# Engineering a nanobody against archaemetzincin

Target, archaemetzincin: MAGKIVIVPIGEVDGGILESLQDSIGKILEKEVCMGQALNPPDFAYNGRRKQYFSSAILLKLKEVEREIGDRVLGVVDFDLYVPSLNFVFGEADLENRVAIISLCRLRQEFYGLSEDMEQFKERVLKEGIHELGHTYGLGHCSNPLCVMHFSNRLLDTDIKKASLCPQCGKRFKQGRLSPD

Starting nanobody, numbered sequentially along its chain: QVQLVETGGGLVQTGGSLRLSCKASGRTFILPAMGWFRQAPGKERDFVAKIFRNGDEITYADSVKGRFTISRDNASNMVYLLMNNLKPEDTAVYYCAATSIWNRFSNSPEYYTYWGQGTQVTVSS

Structure prediction before any mutation:
């Protein structure tokens, strides 16, 4: 069926988080979501000085994932991502090729030396996943700080917004994938 | 397959102004961001300015801040670069470009899939 979402784990990713993400994305976006074949971390994307992976290089690899026309691919990694002009990114998306990536490692409280919070972690993962997938459907950033499409500079911004699209973004999502505005 | 077409280049004196125009195909115009790059003889293609589709962010190279203004017109599928107070150092071929990547800091040419043919800007003393 055209328009399904394929979740592709890359490297070691907790199965419970993937299952939760699959279920929640399907409910919120009203799309069929399936698990794709897991991939090994691409050695060519690793930067030893940063101890991070180049996000855009992994996106290029995700373009090669076998799928039907209209499908989106969401890569999920549990290692740190960068782009050249930033210290890190939570994710990245390619509208034309309908692929996106999110990174889990910085969404955990433990990354910052705080106590584990599995509910908050799952919520952050869901929000970041839906945000990047929204870009693959042609949604831009939203000025509403409660909309999942609101740009998150920090985790606080992610914690404030909801995992759902605001009414305006939801309308654009339902109307079409490449619609302007 | 012409996706982007630049116009408005030419010869101008130091301190002068030019406005470059970039006509985009409908499919290319709805991509996340469009921008301008320039290439002087013997140099690599340098970032000039970028504007996101929704108009929510504009980025300039430091060398052009305060002198150049990027804008877009949704009615005509146009992106413009207004260049004021031009200097001989601004002499280059100017390229319009578009990217499908949602990255606020995609200022490197490798992020851009679509490129125009370029338009020459020459700033004389």

All structures were computer models, and the effects on binding were predicted from them rather than measured.

## CDR1 and CDR2

Round 1 made the substitution I30->A in the binder's CDR1, where isoleucine lay against L178 and P180 in the target's C-terminal tail. The change was computed to be neutral, and the starting design remained the baseline. Alanine only grazed target L95, so the lost tail contacts probably contributed little.

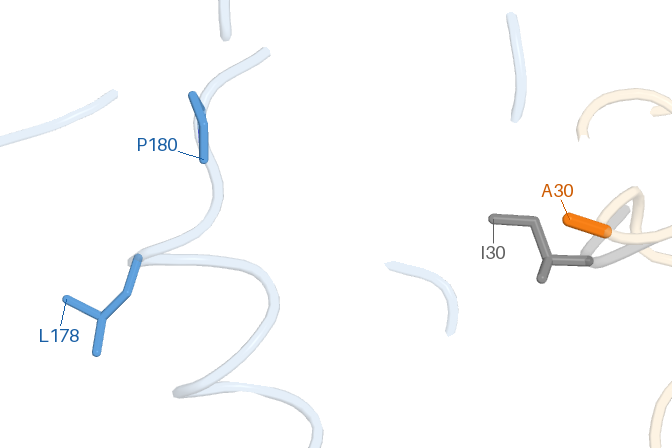
I30->A near target L178 and P180, with the old side chain gray, the new one orange and target residues blue. Here and below, any dashes link polar atoms that lie close in one sampled model; only those that persist from model to model count as bonds in the text.

Round 2 tested D56->R in CDR2, at an aspartate with no lasting target contact. Computed to be strongly favorable, this design became the baseline. Arginine merely brushed target S143, but binder I30 gained contact with target S179, and binder R53 met target D181 while approaching the like-charged target R172. The charge reversal may have acted indirectly, changing how neighboring residues settled against the tail.

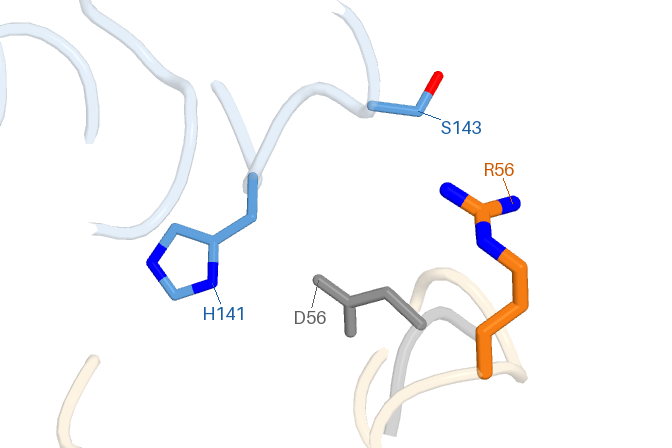
D56->R with target H141 and S143.

## CDR3 and the adjoining CDR2 contacts

Round 3 combined I101->P and F105->Y in CDR3. I101 had rested against target E92 and D94, while F105 touched target L86 and hydrogen-bonded through its backbone to target S85. The pair was computed to be strongly unfavorable and was dropped. No reliable binding arrangement emerged. Proline, which restricts the backbone, may have distorted the loop, although it was not tested alone.

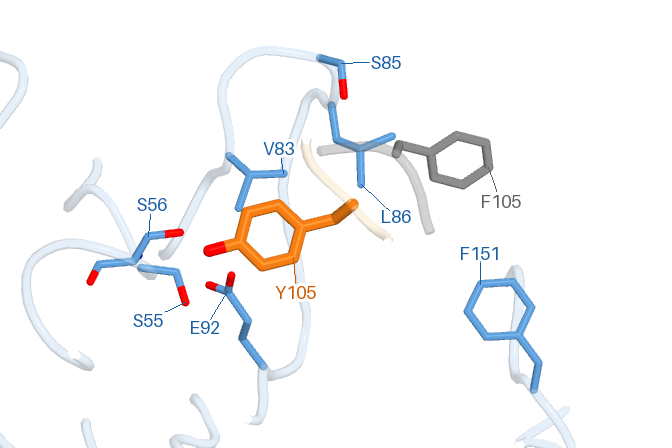
F105->Y, overlaid on the earlier design's pose, near target S85, L86 and F151.

Round 4 paired I101->R, beside target E92 and D94, with W102->F. The tryptophan had contacted target H135 and G140 and shared a backbone hydrogen bond with target A93. The computed effect was neutral, leaving the baseline unchanged. Arginine formed a salt bridge with target E92 and a hydrogen bond to S56, while phenylalanine met target L95 and H135. Losing the A93 bond and some tail contacts may have offset these gains.

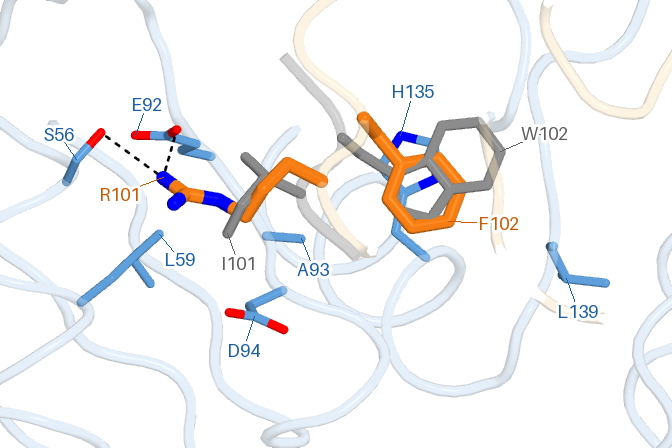
I101->R and W102->F among target S56, E92, A93, D94 and H135.

Round 5 introduced S106->K and Y114->W in CDR3. S106 had no consistent partner, whereas Y114 hydrogen-bonded to target E96. The result was computed to be highly unfavorable and was discarded. The binder could not be placed reliably. Loss of the tyrosine hydroxyl was one plausible cause, but the added lysine could also have been responsible.

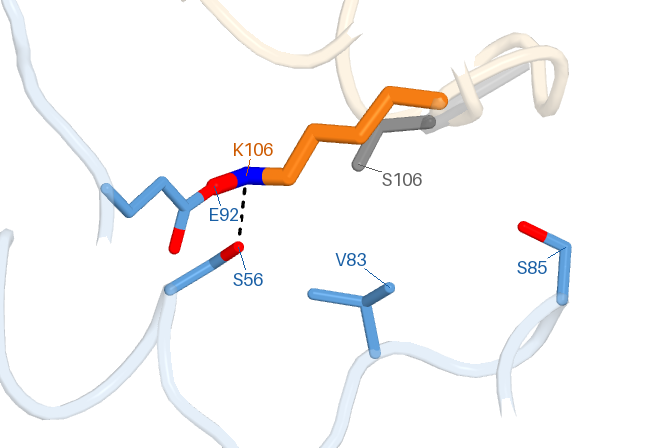
S106->K near target S56, V83, S85 and E92.

In round 6, N54->H replaced a CDR2 residue whose backbone hydrogen-bonded to target D181, and Y111->V replaced a CDR3 residue that touched target F54 and hydrogen-bonded to S56. Together they were computed to be very unfavorable, and neither was kept. With no dependable model of the complex, the contacts could not show which mattered more.

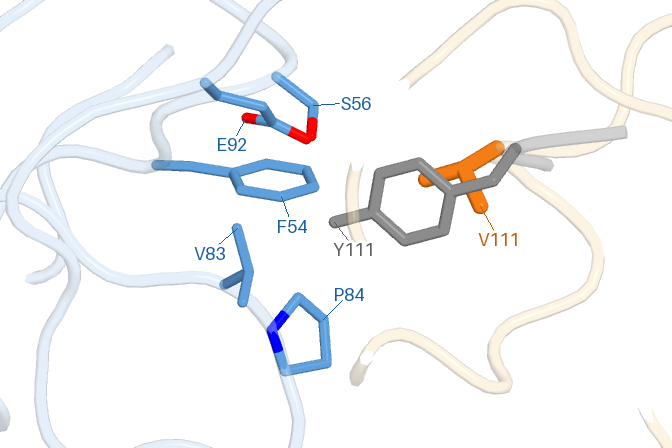
Y111->V with target F54, S56 and P84.

Round 7 made the single CDR2 substitution E57->D, at a glutamate hydrogen-bonded to target H141. It was computed to be strongly unfavorable, so the baseline stood. Aspartate held no stable contact with the target. Because it has the same charge but one less methylene group, reach was the likely problem.

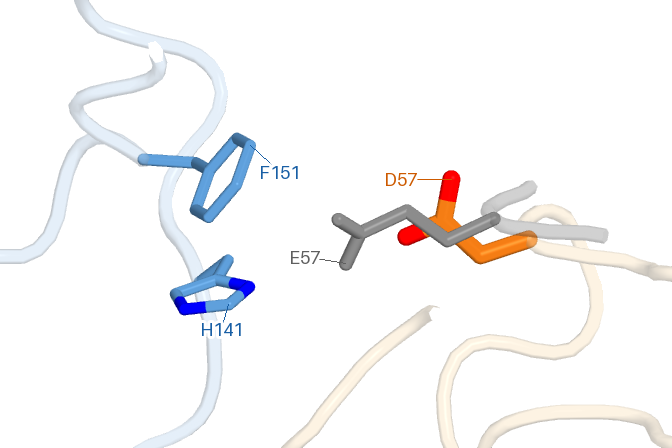
E57->D with target H141 and F151.

Round 8 joined N103->R with Y114->F in CDR3. N103 had touched target V83 and hydrogen-bonded to E92, and Y114 had hydrogen-bonded to target E96. This pair, computed to be markedly unfavorable, was set aside. Its placement on the target was uncertain. Arginine may have been too long for its site, and phenylalanine lacked the hydroxyl for the E96 bond, but the two effects were not separated.

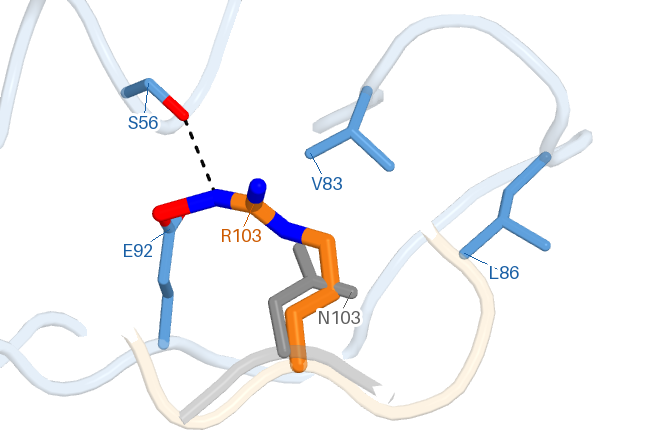
N103->R among target S56, V83, L86 and E92.

## The target's tail and nearby loops

Round 9 tested I30->V, against target L178, S179 and P180, together with F105->Y, beside target S85 and L86. The combination was computed to be favorable and became the baseline. Valine kept the tail contacts, and tyrosine lay against S85 and L86 without the earlier backbone bond. Elsewhere, binder R27 gained a salt bridge to target E96 and binder N74 reached target P180, which may explain the benefit. Neither substitution could be credited alone, but the tolerance of tyrosine pointed to proline as the difficulty in round 3.

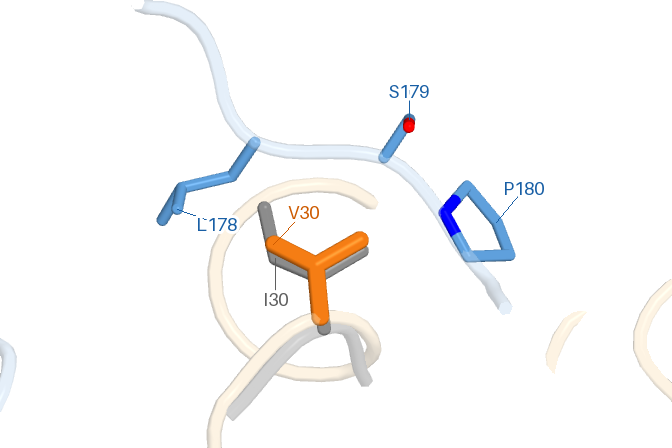
I30->V beside target L178, S179 and P180.

Round 10 made R53->Y and W102->T. In CDR2, R53 had formed a salt bridge with target D181 and a hydrogen bond to the backbone of G138, despite lying near target R172. W102 had hydrogen-bonded to the target backbone at A93 and H135. The computed outcome was strongly unfavorable, and the pair was rejected. No trustworthy complex resulted, perhaps because a charged contact and a large aromatic surface were removed at once.

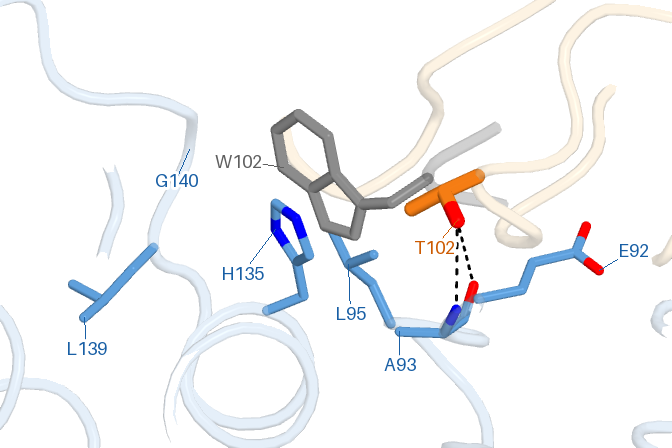
W102->T near target A93, L95, H135 and G140.

Round 11 changed the same arginine by R53->Q and added R104->L, at a CDR3 residue that leaned on target F151. These too were computed to be highly unfavorable and were not retained. The binder's position was unresolved. Removing two positive charges may have suited this acidic site poorly, though neither was examined separately.

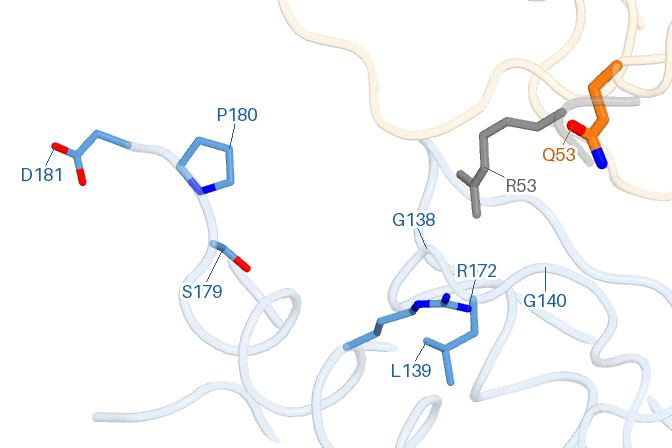
R53->Q with target G138, R172 and D181.

## CDR3 at the acidic strand

Round 12 isolated I101->R, at the isoleucine lying against target E92 and D94. By itself it was computed to be strongly unfavorable, and the baseline was kept. Arginine again bonded to target E92 and S56, but binder Y111 lost its own hydrogen bond to S56. Arginine may have competed with that tyrosine, or fitted poorly beside the bulky W102. A new salt bridge was evidently no guarantee of improvement.

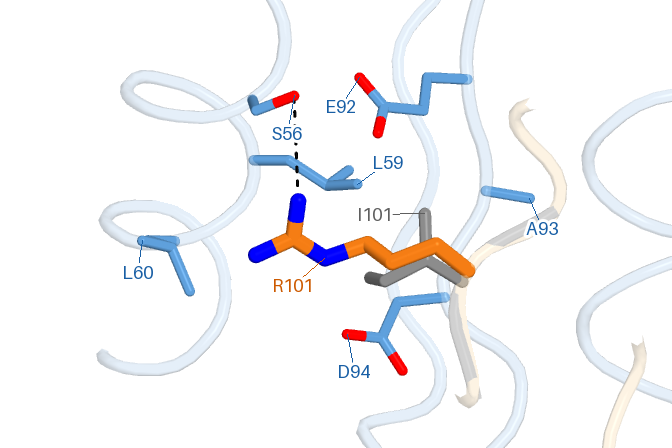
I101->R among target S56, L59, E92 and D94.

Round 13 combined L31->I, I101->R, W102->F and Y111->L. In CDR1, L31 had touched target E96. In CDR3, I101 had contacted target E92 and D94, W102 target A93, H135 and G140, and Y111 target S56. The set was computed to be favorable, and all four entered the baseline.

Arginine now formed salt bridges with both target E92 and D94, hydrogen-bonded to S56 and lay against L59. F102 met target L95 and H135, L111 met target F54, and I31 skimmed target L95. Binder V30 left the tail for target E96, while binder Y105 and S108 gained target F151 and P84, respectively. Smaller neighbors plausibly let arginine settle between the two acids, although no single substitution could claim the gain.

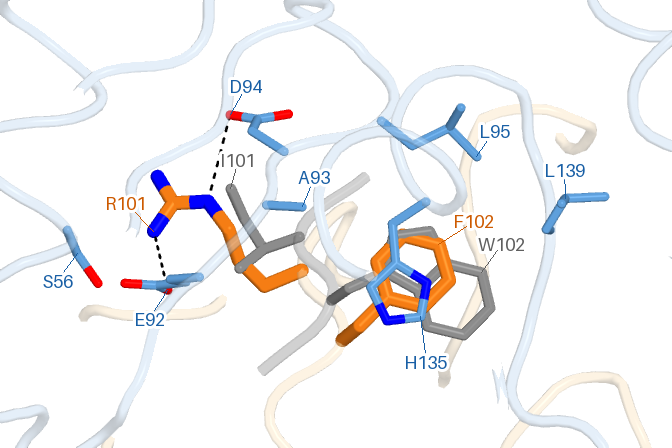
I101->R and W102->F with target S56, E92, D94, L95 and H135.

## The surrounding loops and the central patch

Round 14 tried R104->K and N107->T in CDR3, where arginine touched target F151 and asparagine hydrogen-bonded to target S85. They were computed to be neutral and were not adopted. Lysine still lay against F151, and threonine made a backbone hydrogen bond to S85, so each apparently filled its predecessor's role.

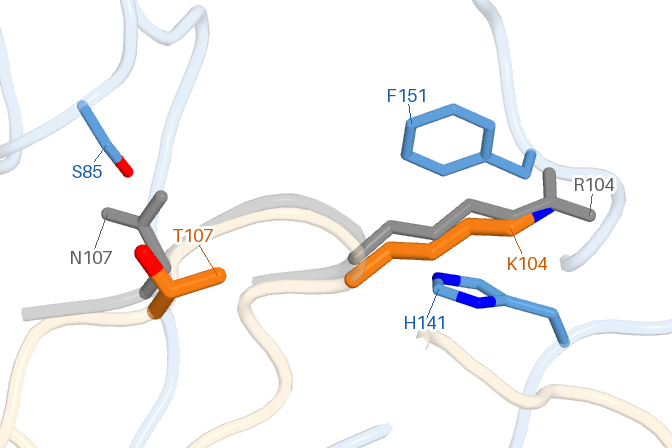
R104->K and N107->T near target S85, H141 and F151.

Round 15 applied N107->T alone to the binder's hydrogen-bonding partner for target S85. Again the computed effect was neutral, and the baseline stayed. The bond to S85 ran through the backbone, which suggested that it did not need the asparagine side chain.

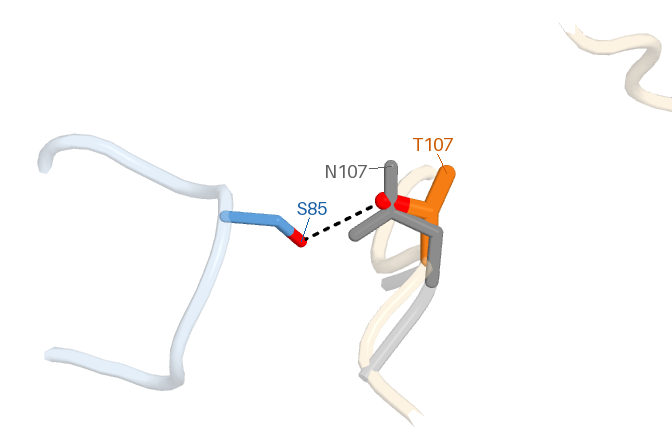
N107->T beside target S85.

In round 16, T113->K altered a CDR3 position with no persistent target contact. It was computed to be neither favorable nor unfavorable and was left out. Lysine formed a salt bridge with target E96, but the cost of desolvating and ordering a flexible side chain may have cancelled the attraction.

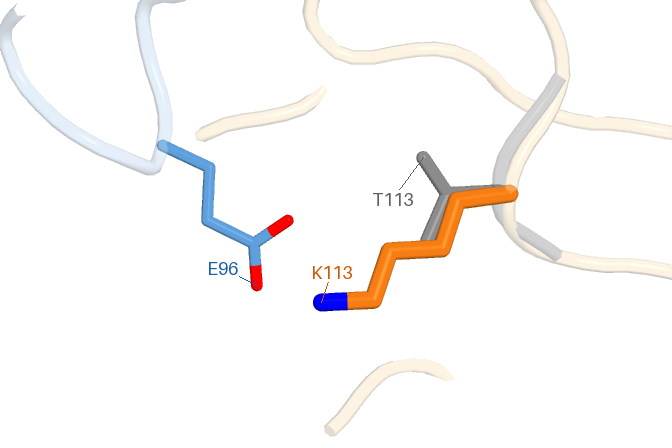
T113->K beside target E96.

Round 17 repeated E57->D on the current baseline, where glutamate still hydrogen-bonded to target H141. The substitution was computed to be unfavorable, though less so than in round 7, and was dropped. Aspartate made only glancing contact with H141, again suggesting insufficient reach.

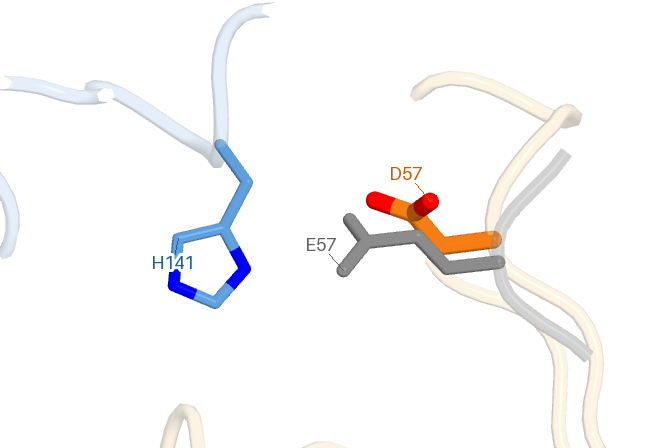
E57->D beside target H141.

Round 18 restored two starting residues through R101->I and F102->W. R101 had engaged target S56, L59, E92 and D94, and F102 target L95 and H135. The reversal was computed to be strongly unfavorable, so the baseline held. Tryptophan recovered its backbone bond to target A93, and binder N103 bonded to target E92. However, isoleucine touched the acids without pairing with their charges, and binder Y105 and S108 lost target F151 and P84. Those losses probably outweighed the recovered contacts.

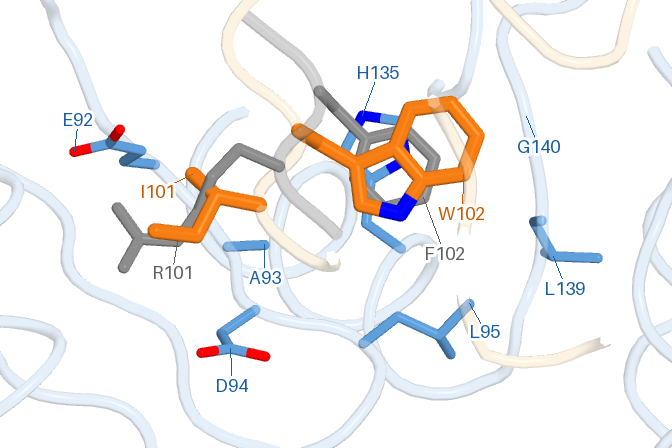
R101->I and F102->W among target E92, A93, D94, L95 and H135.

## The whole interface

The best design came from round 13 and carried I30->V, L31->I, D56->R, I101->R, W102->F, F105->Y and Y111->L. Relative to the start it was computed to be strongly favorable, and its interface was modelled with confidence.

Final nanobody: QVQLVETGGGLVQTGGSLRLSCKASGRTFVIPAMGWFRQAPGKERDFVAKIFRNGREITYADSVKGRFTISRDNASNMVYLLMNNLKPEDTAVYYCAATSRFNRYSNSPELYTYWGQGTQVTVSS

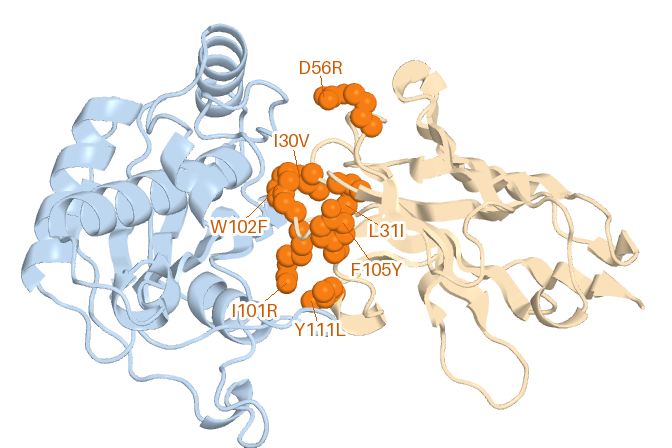
The final complex, with the target pale blue, the binder pale orange and side chains differing from the start as orange spheres.

The predictions favored a binder whose CDR3 covered the target's acidic stretch from E92 to E96. Arginine at binder position 101 paired with target E92 and D94 when accompanied by phenylalanine at 102 and leucine at 111, which lay against target L95, H135 and F54. The hydroxyl-bearing binder residues S100 and Y114 hydrogen-bonded to target D94 and E96. Binder position 104 accepted either arginine or lysine against target F151, and 107 either asparagine or threonine at target S85. In CDR2, the predictions preferred arginine over aspartate at 56 and a glutamate at 57 long enough to reach target H141.

They disfavored shortening binder E57 and introducing R101 while both W102 and Y111 remained. Proline at 101, threonine at 102 and replacements of R53 or Y114 also warranted caution, although each was tested only alongside another substitution.